## Target and site

The target is a MerR family transcriptional regulator from Chromatiaceae, possibly one domain of the full protein. MerR family proteins are bacterial regulators that bind DNA.

Target sequence: MPESFTNDALVTQPQLKRITGNVSDMTIWRWRRAGLLPEPTNIRGRNYWRARDVHAVLNRLMAQGAMAA

The binder is an antibody Fv, made of a heavy variable domain (VH) and a light variable domain (VL). Residues are numbered sequentially along each chain as shown.

Starting sequence: VH: QVQLLESGGKLVKPGGSLRLSCAASGFTIGNYLMIWIRQAPGKGLEWISYISLYDDQVIYADSLMGRFTISRDNAKNSLYLQMNSLRTEDTAVYYCARMKVQLYNPFQLYFTADHWGQGTLVTVSS VL: DIVMTQSPLSLPVTPGEPASISCRSSQSLLMSDGYNLLEWYLQKPGQSPQLLIYLGSKRFSGVPDRFSGSGSGTDFTLKISRVEAEDAGVYYCMQDGTKENTFGGGTKVEIK

Backbone model:
């Protein structure tokens, strides 16, 4: 089964919040403000990210937390 | 040893343009969220703009939309503020500052403005 | 957006006496982890602002322990237990709970 389709799947902001343990909209904005999460693609008034971008933000947060120890 | 030094402030006429510079030393500017803040004579502090540390995302105070542009040159370790269509209300000392991004628990980021420059005075007068 | 209201606007203080500065936000700055997105700055005469308190109550490195921040949600207080001459200047609170950082109007502390 090709894994490239899962990385290109579109993730909405409500889905992103669910994947990350129900973080607030302000938390998502702070990720964008820090540059950890790229600007979304807006399609018909809704914000979308690619799944690979969501994975990248999670990896950056995990790495940053480990360095802060 | 961390230092920020603003420059470029001067007297300009209303409607004019001016570019401010902020030279950083003792740290790499690309590793920090950078901001501009101003203070009109005898008045309080007003945030103007920031530029993000990863993707150079920018945001401006709503009252300044369209007139000012923040940018960064990592090779010169410098931050810039291009100001156009200047008004008398833009008369102020302009400060740059760096914000350190901190993670205290999973997925929550905090920002602290831990160093400020000395400021540069912009006067807009006829 | 978030309006920050400081009081008093001016605070004359006798050296050695305590001082208390209030800051109120129009929306809660409290995060789920218990910290508040509220900072305190001091601008001494002729100088740029310097950070005193972050996250509502944490003292920045090098800040004397006579400075303390307290409060949560919408009401915050900066206290100076024994004011010294070097503490003169304008104190600002600032919120980082929205896209636009906003400052309070400032409290001028004067040494009598």
């Amino acid at each position: 089964m090709p894994e490239s389709f899962t990385n290109d799947a579109l993730v909405t902001q409500p889905q992103l919040k669910r994947i990350t343990g129900n973080v607030s909209d302000m938390t998502i904005w702070r990720w964008r403000r820090a540059g950890l999460l790229p600007e979304p693609t807006n399609i018909r008034g809704r914000n979308y990210w690619r799944a690979r971008d969501v994975h990248a933000v999670l990896n950056r947060l995990m790495a940053q937390g480990a360095m802060a120890a | 040893q961390v230092q920020l030094l603003e420059s470029g402030g001067k007297l300009v006429k209303p409607g004019g343009s001016l570019r401010l510079s902020c030279a950083a030393s003792g740290f790499t500017i690309g590793n920090y969220l950078m901001i501009w803040i101003r203070q009109a004579p005898g008045k309080g502090l007003e945030w103007i703009s920031y530029i993000s540390l990863y993707d150079d995302q920018v945001i401006y105070a709503d009252s300044l939309m369209g007139r000012f542009t923040i940018s960064r040159d990592n090779a010169k370790n410098s931050l810039y503020l291009q100001m156009n269509s200047l008004r008398t209300e833009d008369t102020a000392v302009y400060y740059c500052a760096r914000m350190k991004v901190q993670l205290y628990n999973p997925f929550q980021l905090y920002f602290t403005a831990d160093h400020w420059g000395q400021g540069t005075l912009v006067t807009v007068s006829s | 957006d978030i309006v920050m209201t400081q009081s008093p606007l001016s605070l004359p203080v006798t050296p050695g006496e305590p001082a208390s500065i209030s800051c109120r936000s129009s929306q809660s700055l409290l995060m789920s982890d218990g910290y508040n997105l509220l900072e305190w700055y001091l601008q001494k005469p002729g100088q740029s602002p310097q950070l005193l308190i972050y996250l509502g109550s944490k003292r920045f490195s090098g800040v004397p322990d006579r400075f303390s921040g307290s409060g949560s949600g919408t009401d915050f207080t900066l206290k100076i237990s024994r004011v010294e001459a070097e503490d003169a200047g304008v104190y600002y609170c600032m919120q980082d709970g929205t896209k636009e950082n906003t400052f309070g109007g400032g409290t001028k502390v004067e040494i009598k």

The site combines three kinds of surface. One helix presents W29, R30, W31, R32 and R33, which are aromatic and strongly basic. A second presents L58, L61, M62, Q64 and G65, which are largely nonpolar. A loop with G35, L36 and E39 lies beside them. VH covers most of this surface, while VL D96 forms a salt bridge with target R30 and R33. The structures and rankings below are all outputs of computation, and none is a laboratory measurement.

## Design 1

The edits are VH Y50→H, Y54→L and F107→N, with VL G97→D. Together they rank worse than the starting design, which remains the working design. The model does not settle on a placement for this variant, so its new contacts cannot be read. Before the edits, CDR-H2 Y50 packs against target R33 and Y54 against G35 and L36, while CDR-H3 F107 packs against V23, W31 and L61. CDR-L3 G97 only grazes M26. A likely factor is the loss of aromatic surface at several positions, though the edits cannot be separated.

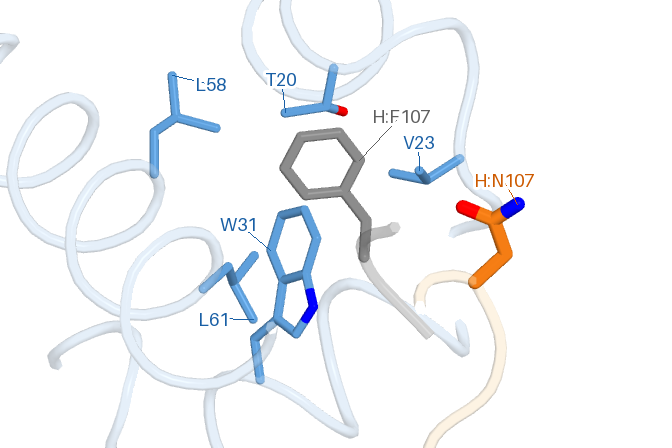
VH F107→N laid onto the earlier design's pose, with the old side chain gray, the new one orange and target residues T20, V23, W31, L58 and L61 blue. These views use one predicted model apiece and draw its polar contacts as dashes; the text counts only contacts that most of the models share.

## Design 2

This design brings VH L33→F in CDR-H1, D55→H in CDR-H2, and L103→V and F111→L in CDR-H3. The set is predicted to be damaging, and the working design stays unchanged. Again no reliable placement emerges. In the working design, L33 packs on target R33, L103 on Q64 and G65, and F111 on R30, R33 and A34; D55 has only slight contact with G35 and P38. Replacing F111 removes an aromatic ring from an arginine-rich patch, which may contribute.

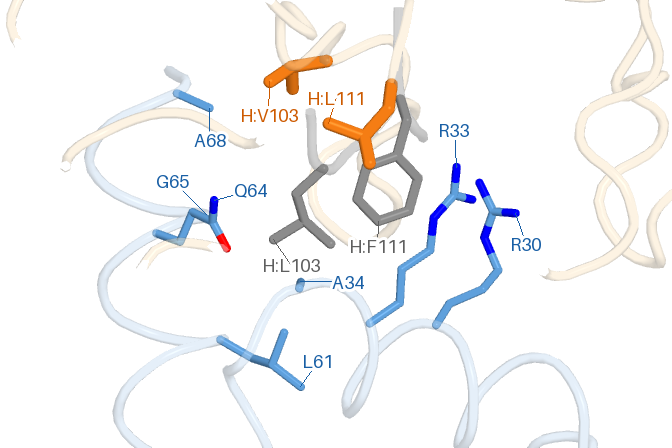
VH F111→L and L103→V laid onto the earlier design's pose, near target R30, R33, A34, L61, Q64, G65 and A68.

## Design 3

Here VH D55→L is paired with L109→D. The pair is expected to be a weaker binder than the working design, which is kept. L109, in CDR-H3, packs on target W31 and L36, and its backbone hydrogen-bonds to R30. The variant's own contacts are not dependable enough to describe. Aspartate is charged and shorter than leucine, so it probably suits the nonpolar contact with W31 and L36 poorly, even with arginines nearby.

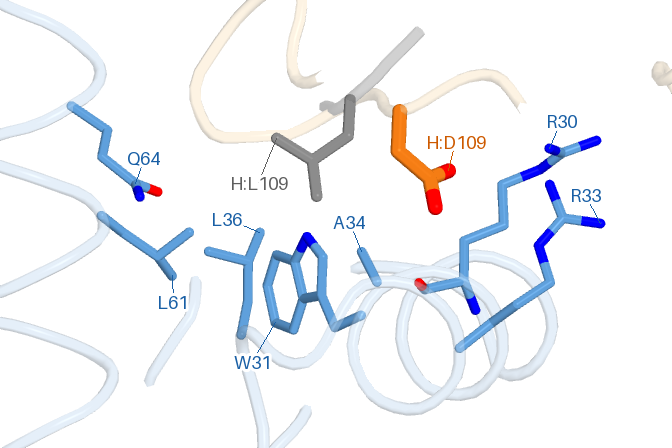
VH L109→D beside target R30, W31, R33, A34, L36, L61 and Q64.

## Design 4

The edits are VH Y54→I in CDR-H2 and VL K99→Y in CDR-L3. This design ranks worse, so neither is carried forward. Y54 packs on target G35 and L36, and K99 on W29, but the variant has no trustworthy placement to compare. Isoleucine is nonpolar yet lacks tyrosine's ring, and that loss may matter at the loop. The VL edit could equally contribute.

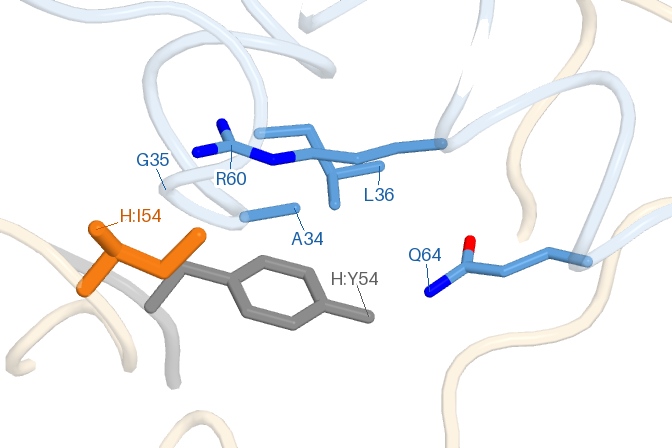
VH Y54→I beside target A34, G35, L36, R60 and Q64.

## Design 5

VH L53→A in CDR-H2 joins L103→I in CDR-H3. The pair is predicted to be advantageous and becomes the working design. A53 makes only light contact with target R33, A34 and G35, where L53 grazed A34. I103 still packs on Q64 but no longer on G65. Elsewhere, VH Q57 gains a hydrogen bond to R32. These shifts are small and do not clearly explain the gain.

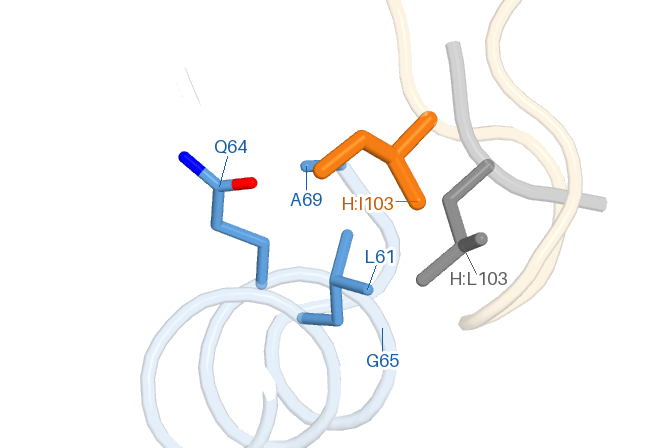
VH L103→I beside target L61, Q64, G65 and A69.

## Design 6

Three larger side chains arrive together: VH L33→F, I103→F and L109→W. The combination is predicted to be strongly destabilizing, and the working design is retained. L33 had packed on target R33, I103 on Q64, and L109 on W31 and L36. With no settled placement for the variant, the new contacts remain unknown. The added bulk may be more than these closely packed positions can accommodate.

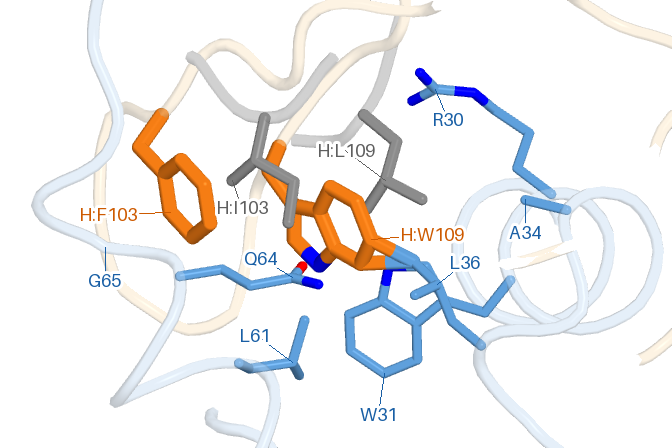
VH L109→W and I103→F beside target R30, W31, A34, L36, L61, Q64 and G65.

## Design 7

All four edits fall in CDR-H3: VH Y104→R, P106→R, F107→R and F111→V. Overall they are predicted to be tolerated, with no meaningful change in rank, and they are not carried forward. R107 keeps packing on target V23 and the backbone hydrogen bond to W31, and its side chain adds a hydrogen bond to the backbone of T20. R104 gains packing on Q64, while R106 only grazes L61. Against this, V111 keeps just a light touch on R33, and VL D96 loses its salt bridge with R30. The gains and losses may roughly offset each other.

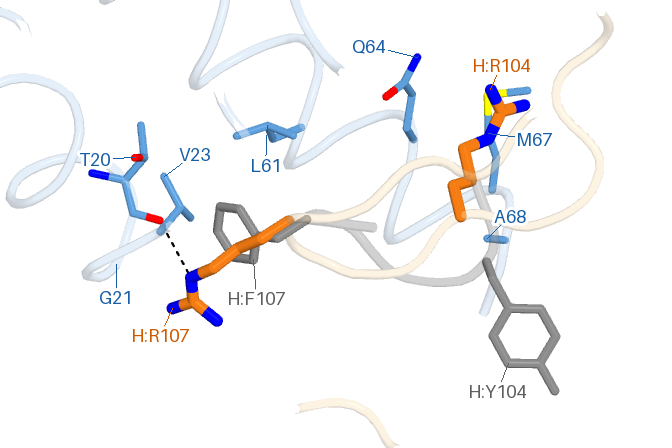
VH F107→R and Y104→R beside target T20, G21, V23, L61, Q64, M67 and A68.

## Design 8

VH L109→G is combined with two CDR-L3 edits, VL T98→N and N101→E. The result ranks far worse, leaving the working design in place. L109 packs on target W31 and L36, whereas T98 and N101 make only marginal contacts, with M26 and W29 and with R33 respectively. The variant's placement is too uncertain to interpret. Glycine has no side chain to cover W31 and L36, a plausible contributor; the effect of E101 beside R33 remains unresolved.

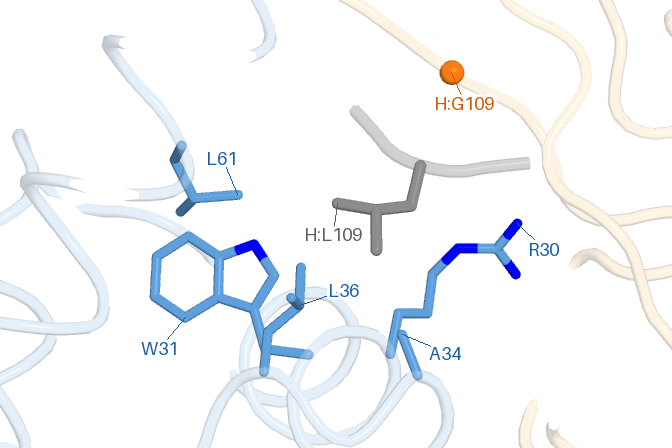
VH L109→G laid onto the earlier design's pose, near target R30, W31, A34, L36 and L61.

## Design 9

The edits are VH L109→V and VL N101→P. They are predicted to be harmless, with the design ranking level with the working one, which stays as it is. V109 still packs on target W31, but loses L36 and the backbone hydrogen bond to R30. P101 gives up only a slight touch on R33, and the backbone of VH F107 gains a hydrogen bond to W31. Valine is smaller than leucine but still nonpolar, which may be why the change is accepted.

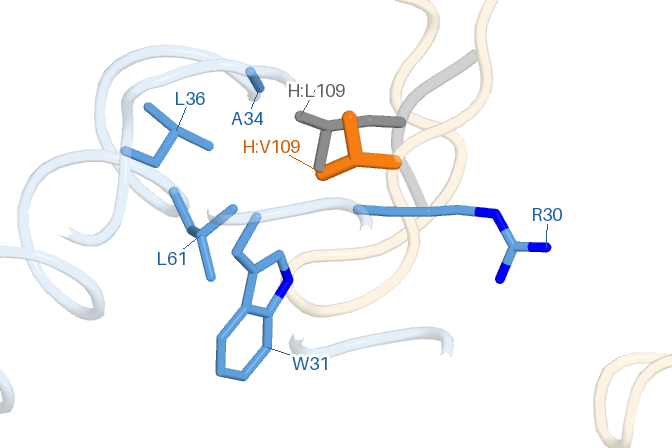
VH L109→V beside target R30, W31, A34, L36 and L61.

## Design 10

This set contains VH A53→R, N105→P and L109→V, plus VL L30→R in CDR-L1. It is expected to be a stronger binder, and all four edits enter the working design. V109 retains packing on target W31 and the backbone hydrogen bond to R30, though not the contact with L36. R53 lightly touches A34 and G35, P105 grazes G65, and VL R30 reaches nothing on the target. I103 now also packs on L61, while VH Q57 loses its hydrogen bonds to R32 and L37. The wider nonpolar contact at I103 may help, but no single edit can be credited.

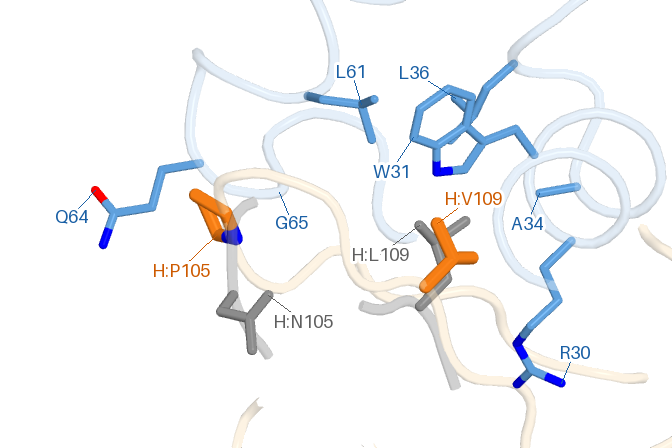
VH L109→V and N105→P beside target R30, W31, A34, L36, L61, Q64 and G65.

## Design 11

Three CDR-H2 edits come together: VH R53→A, D55→T and Q57→L. They are predicted to stabilize the complex, and the working design now includes them. L57 packs on target R32 and E39, where Q57 had packed on W29. T55 has slight contact with R32 and G35, and A53 lightly meets R33, A34 and G35. Nearby, S52 gains packing on R33 and Y54 regains it on G35. Removing the bulky, charged R53 may let CDR-H2 sit better against a basic surface, although the three effects are not isolated.

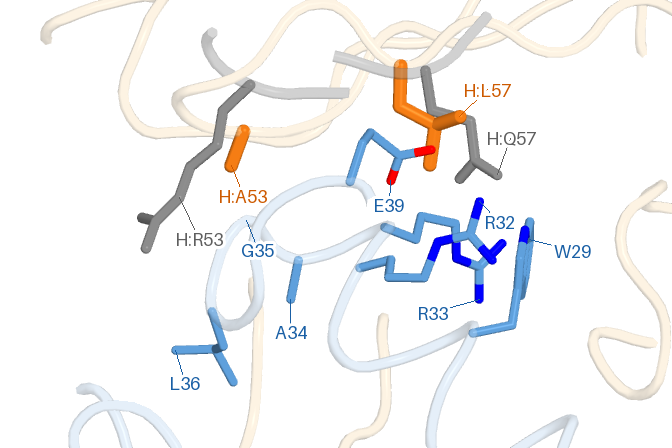
VH Q57→L and R53→A beside target W29, R32, R33, A34, G35, L36 and E39.

## Design 12

VH A53→Y is tested with F111→G. The pair is predicted to be harmful, so the working design does not change. Y53 does gain contact, packing on target A34 and hydrogen-bonding to its backbone. G111, however, only brushes R33, where F111 had packed on R30, R33 and A34. S52 also loses its packing on R33. The missing aromatic side chain at 111 may outweigh what Y53 adds.

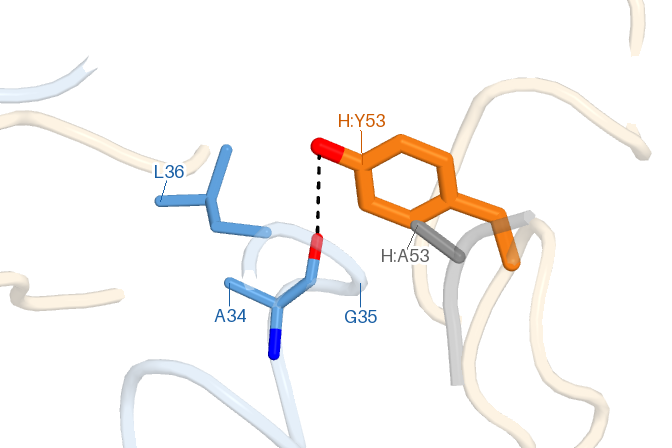
VH A53→Y beside target A34, G35 and L36.

## Design 13

CDR-H3 receives VH V101→A, F107→G, Y110→W and F111→N. This design ranks far worse and is set aside. F107 had packed on target T20, V23, W31 and L58; G107 keeps only the backbone hydrogen bond to W31. A101 loses the contact with A34, and N111 merely grazes R33 and A34. W110 does pack on R30. The large loss of nonpolar and aromatic surface probably outweighs that gain.

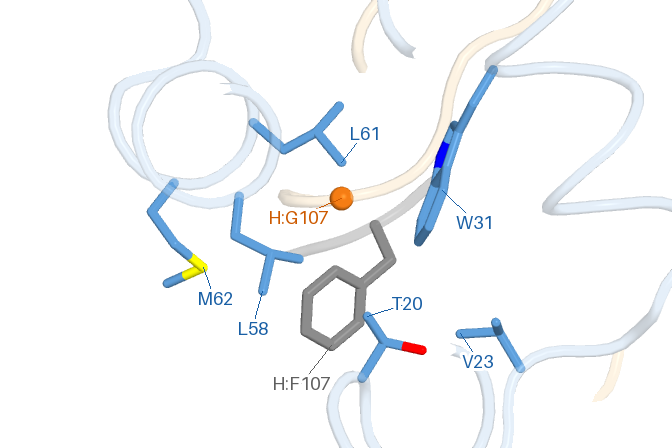
VH F107→G beside target T20, V23, W31, L58, L61 and M62.

## Design 14

The edits are VH I59→V in CDR-H2, Y110→W in CDR-H3 and VL L37→I in CDR-L1. Predicted binding is essentially unchanged, and the working design stands. V59 still packs on target W29, W110 touches R30 as lightly as Y110 did, and I37 slips from packing on R30 to a slight touch. All three edits preserve nonpolar or aromatic character, which may explain why they are accepted.

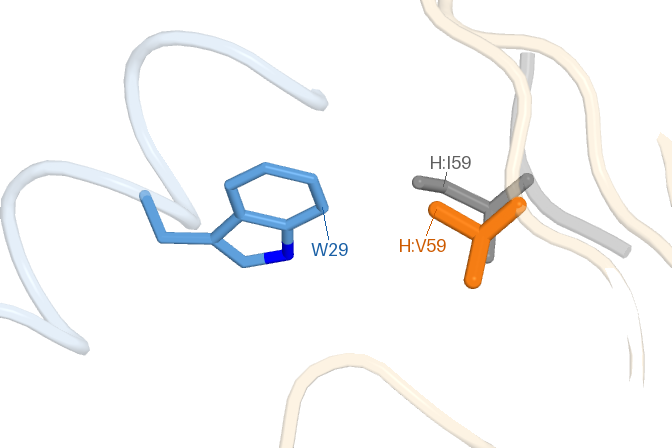
VH I59→V beside target W29.

## Design 15

VH P106→G in CDR-H3 is paired with VL L37→V in CDR-L1. This design ranks better and becomes the working one. G106 gives up packing on target M62 for a slight touch on V23, and V37 only grazes R30. P105 gains packing on A69, and A53 forms a backbone-to-backbone hydrogen bond with R33. The V109 backbone bond to R30 and the VL D96 salt bridge with R30 disappear. With contacts moving both ways, the cause of the improvement is unclear.

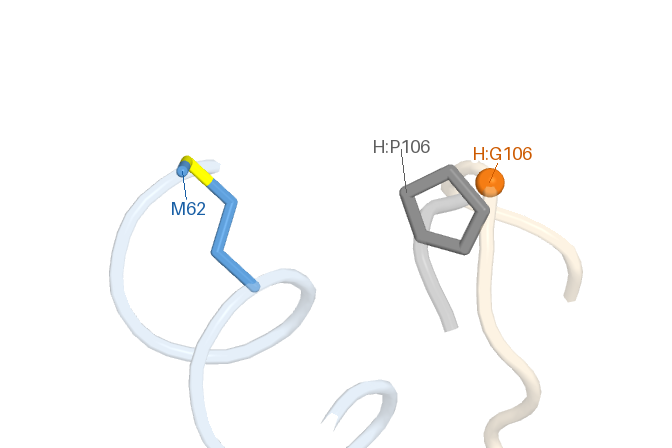
VH P106→G beside target M62.

## Design 16

The edits are VH Q108→L and VL T98→N. They are predicted to be neutral, and the working design is kept. L108 touches target T27 as lightly as Q108 did, and N98 likewise stays at the edge of M26. VL D96 regains its salt bridge with R30, while VH P105 loses packing on A69. Both edited residues have little contact to lose, consistent with the small effect.

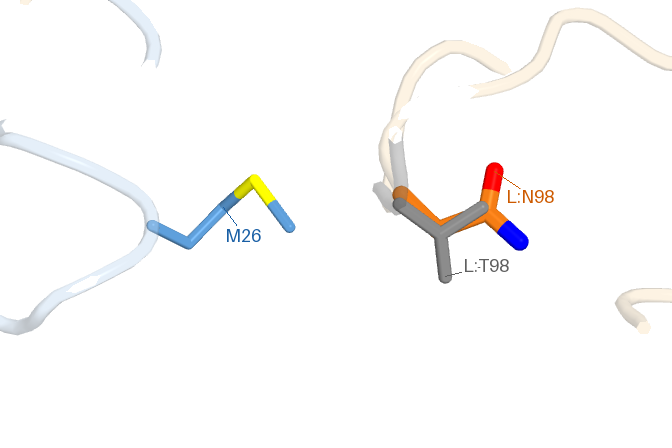
VL T98→N beside target M26.

## Design 17

Two CDR-L3 edits are made, VL D96→Y and K99→R. The pair is predicted to be tolerated without improving the rank, so neither is adopted. D96 had formed a salt bridge with target R33 and a backbone hydrogen bond to R30; Y96 instead packs on R30. R99 keeps packing on W29 but not M26. Tyrosine's aromatic packing on R30 may partly compensate for the lost negative charge.

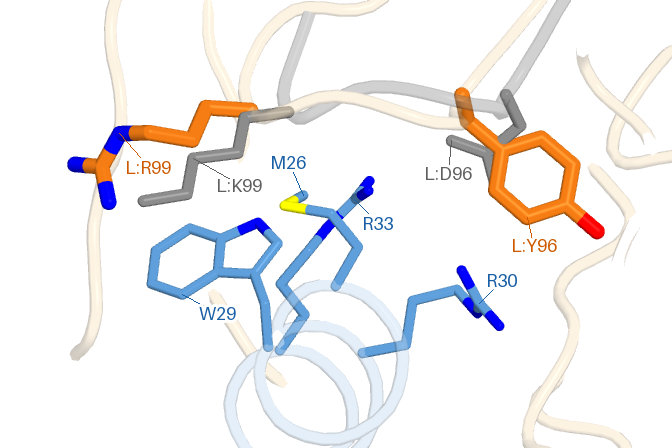
VL D96→Y and K99→R beside target M26, W29, R30 and R33.

## Design 18

The edits are VH L33→D, I103→Q and F107→V, with VL V37→Y. They are predicted to be severely damaging, and the working design remains as it was. L33 packs on target R33, I103 on L36, L61 and Q64, and F107 on T20, V23, W31, L58, L61 and M62, while VL V37 only grazes R30. No firm placement is available for the variant. Shrinking F107 and making I103 polar probably weakens the nonpolar core, though the four edits cannot be untangled.

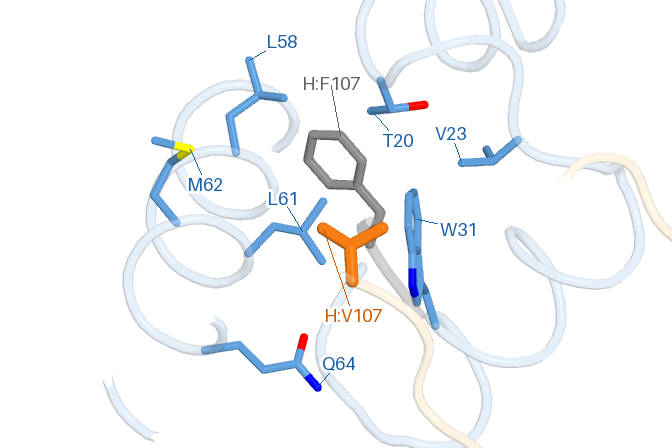
VH F107→V beside target T20, V23, W31, L58, L61, M62 and Q64.

## The best design

The best design is the one adopted at Design 15, and it ranks far better than the start. It carries VH L53→A, D55→T, Q57→L, L103→I, N105→P, P106→G and L109→V, with VL L30→R and L37→V.

Final sequence: VH: QVQLLESGGKLVKPGGSLRLSCAASGFTIGNYLMIWIRQAPGKGLEWISYISAYTDLVIYADSLMGRFTISRDNAKNSLYLQMNSLRTEDTAVYYCARMKVQIYPGFQVYFTADHWGQGTLVTVSS VL: DIVMTQSPLSLPVTPGEPASISCRSSQSLRMSDGYNVLEWYLQKPGQSPQLLIYLGSKRFSGVPDRFSGSGSGTDFTLKISRVEAEDAGVYYCMQDGTKENTFGGGTKVEIK

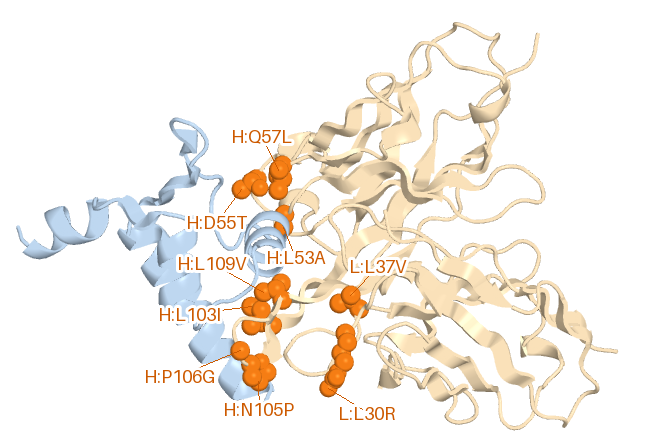
The whole final complex, with the target pale blue, the binder pale orange and the side chains that differ from the start shown as orange spheres.

## What this site asks of a binder

The predictions favor a nonpolar CDR-H3 core. VH F107 reaches across target T20, V23, W31, L58, L61 and M62. Asparagine, glycine and valine there all appear in worse designs, while arginine is tolerated in one combination. At 103, isoleucine fits the surface of L36, L61 and Q64; valine, phenylalanine and glutamine occur only in losing sets. At 109, leucine or valine suits W31, whereas aspartate, glycine and tryptophan accompany losses.

An aromatic residue at VH 111 is the safer choice against R30, R33 and A34. Leucine, glycine and asparagine there all coincide with worse ranks, although valine is tolerated once. In CDR-H1, L33 is best kept: phenylalanine and aspartate appear only in losing designs.

In CDR-H2, the predictions favor Y54 against G35 and leucine at 57 against R32 and E39. Alanine at 53 serves the final design well, but arginine also appears in an improving set, so small size is not a strict rule. VL D96 offers a sensible negative charge near R30 and R33, yet tyrosine is tolerated there alongside K99→R.

The main things to avoid are stripping side chains from the CDR-H3 core, putting polar groups against its nonpolar contacts, and adding bulk at several packed positions at once. Because every design combines edits, these remain predicted preferences for the site, not proven effects of single residues.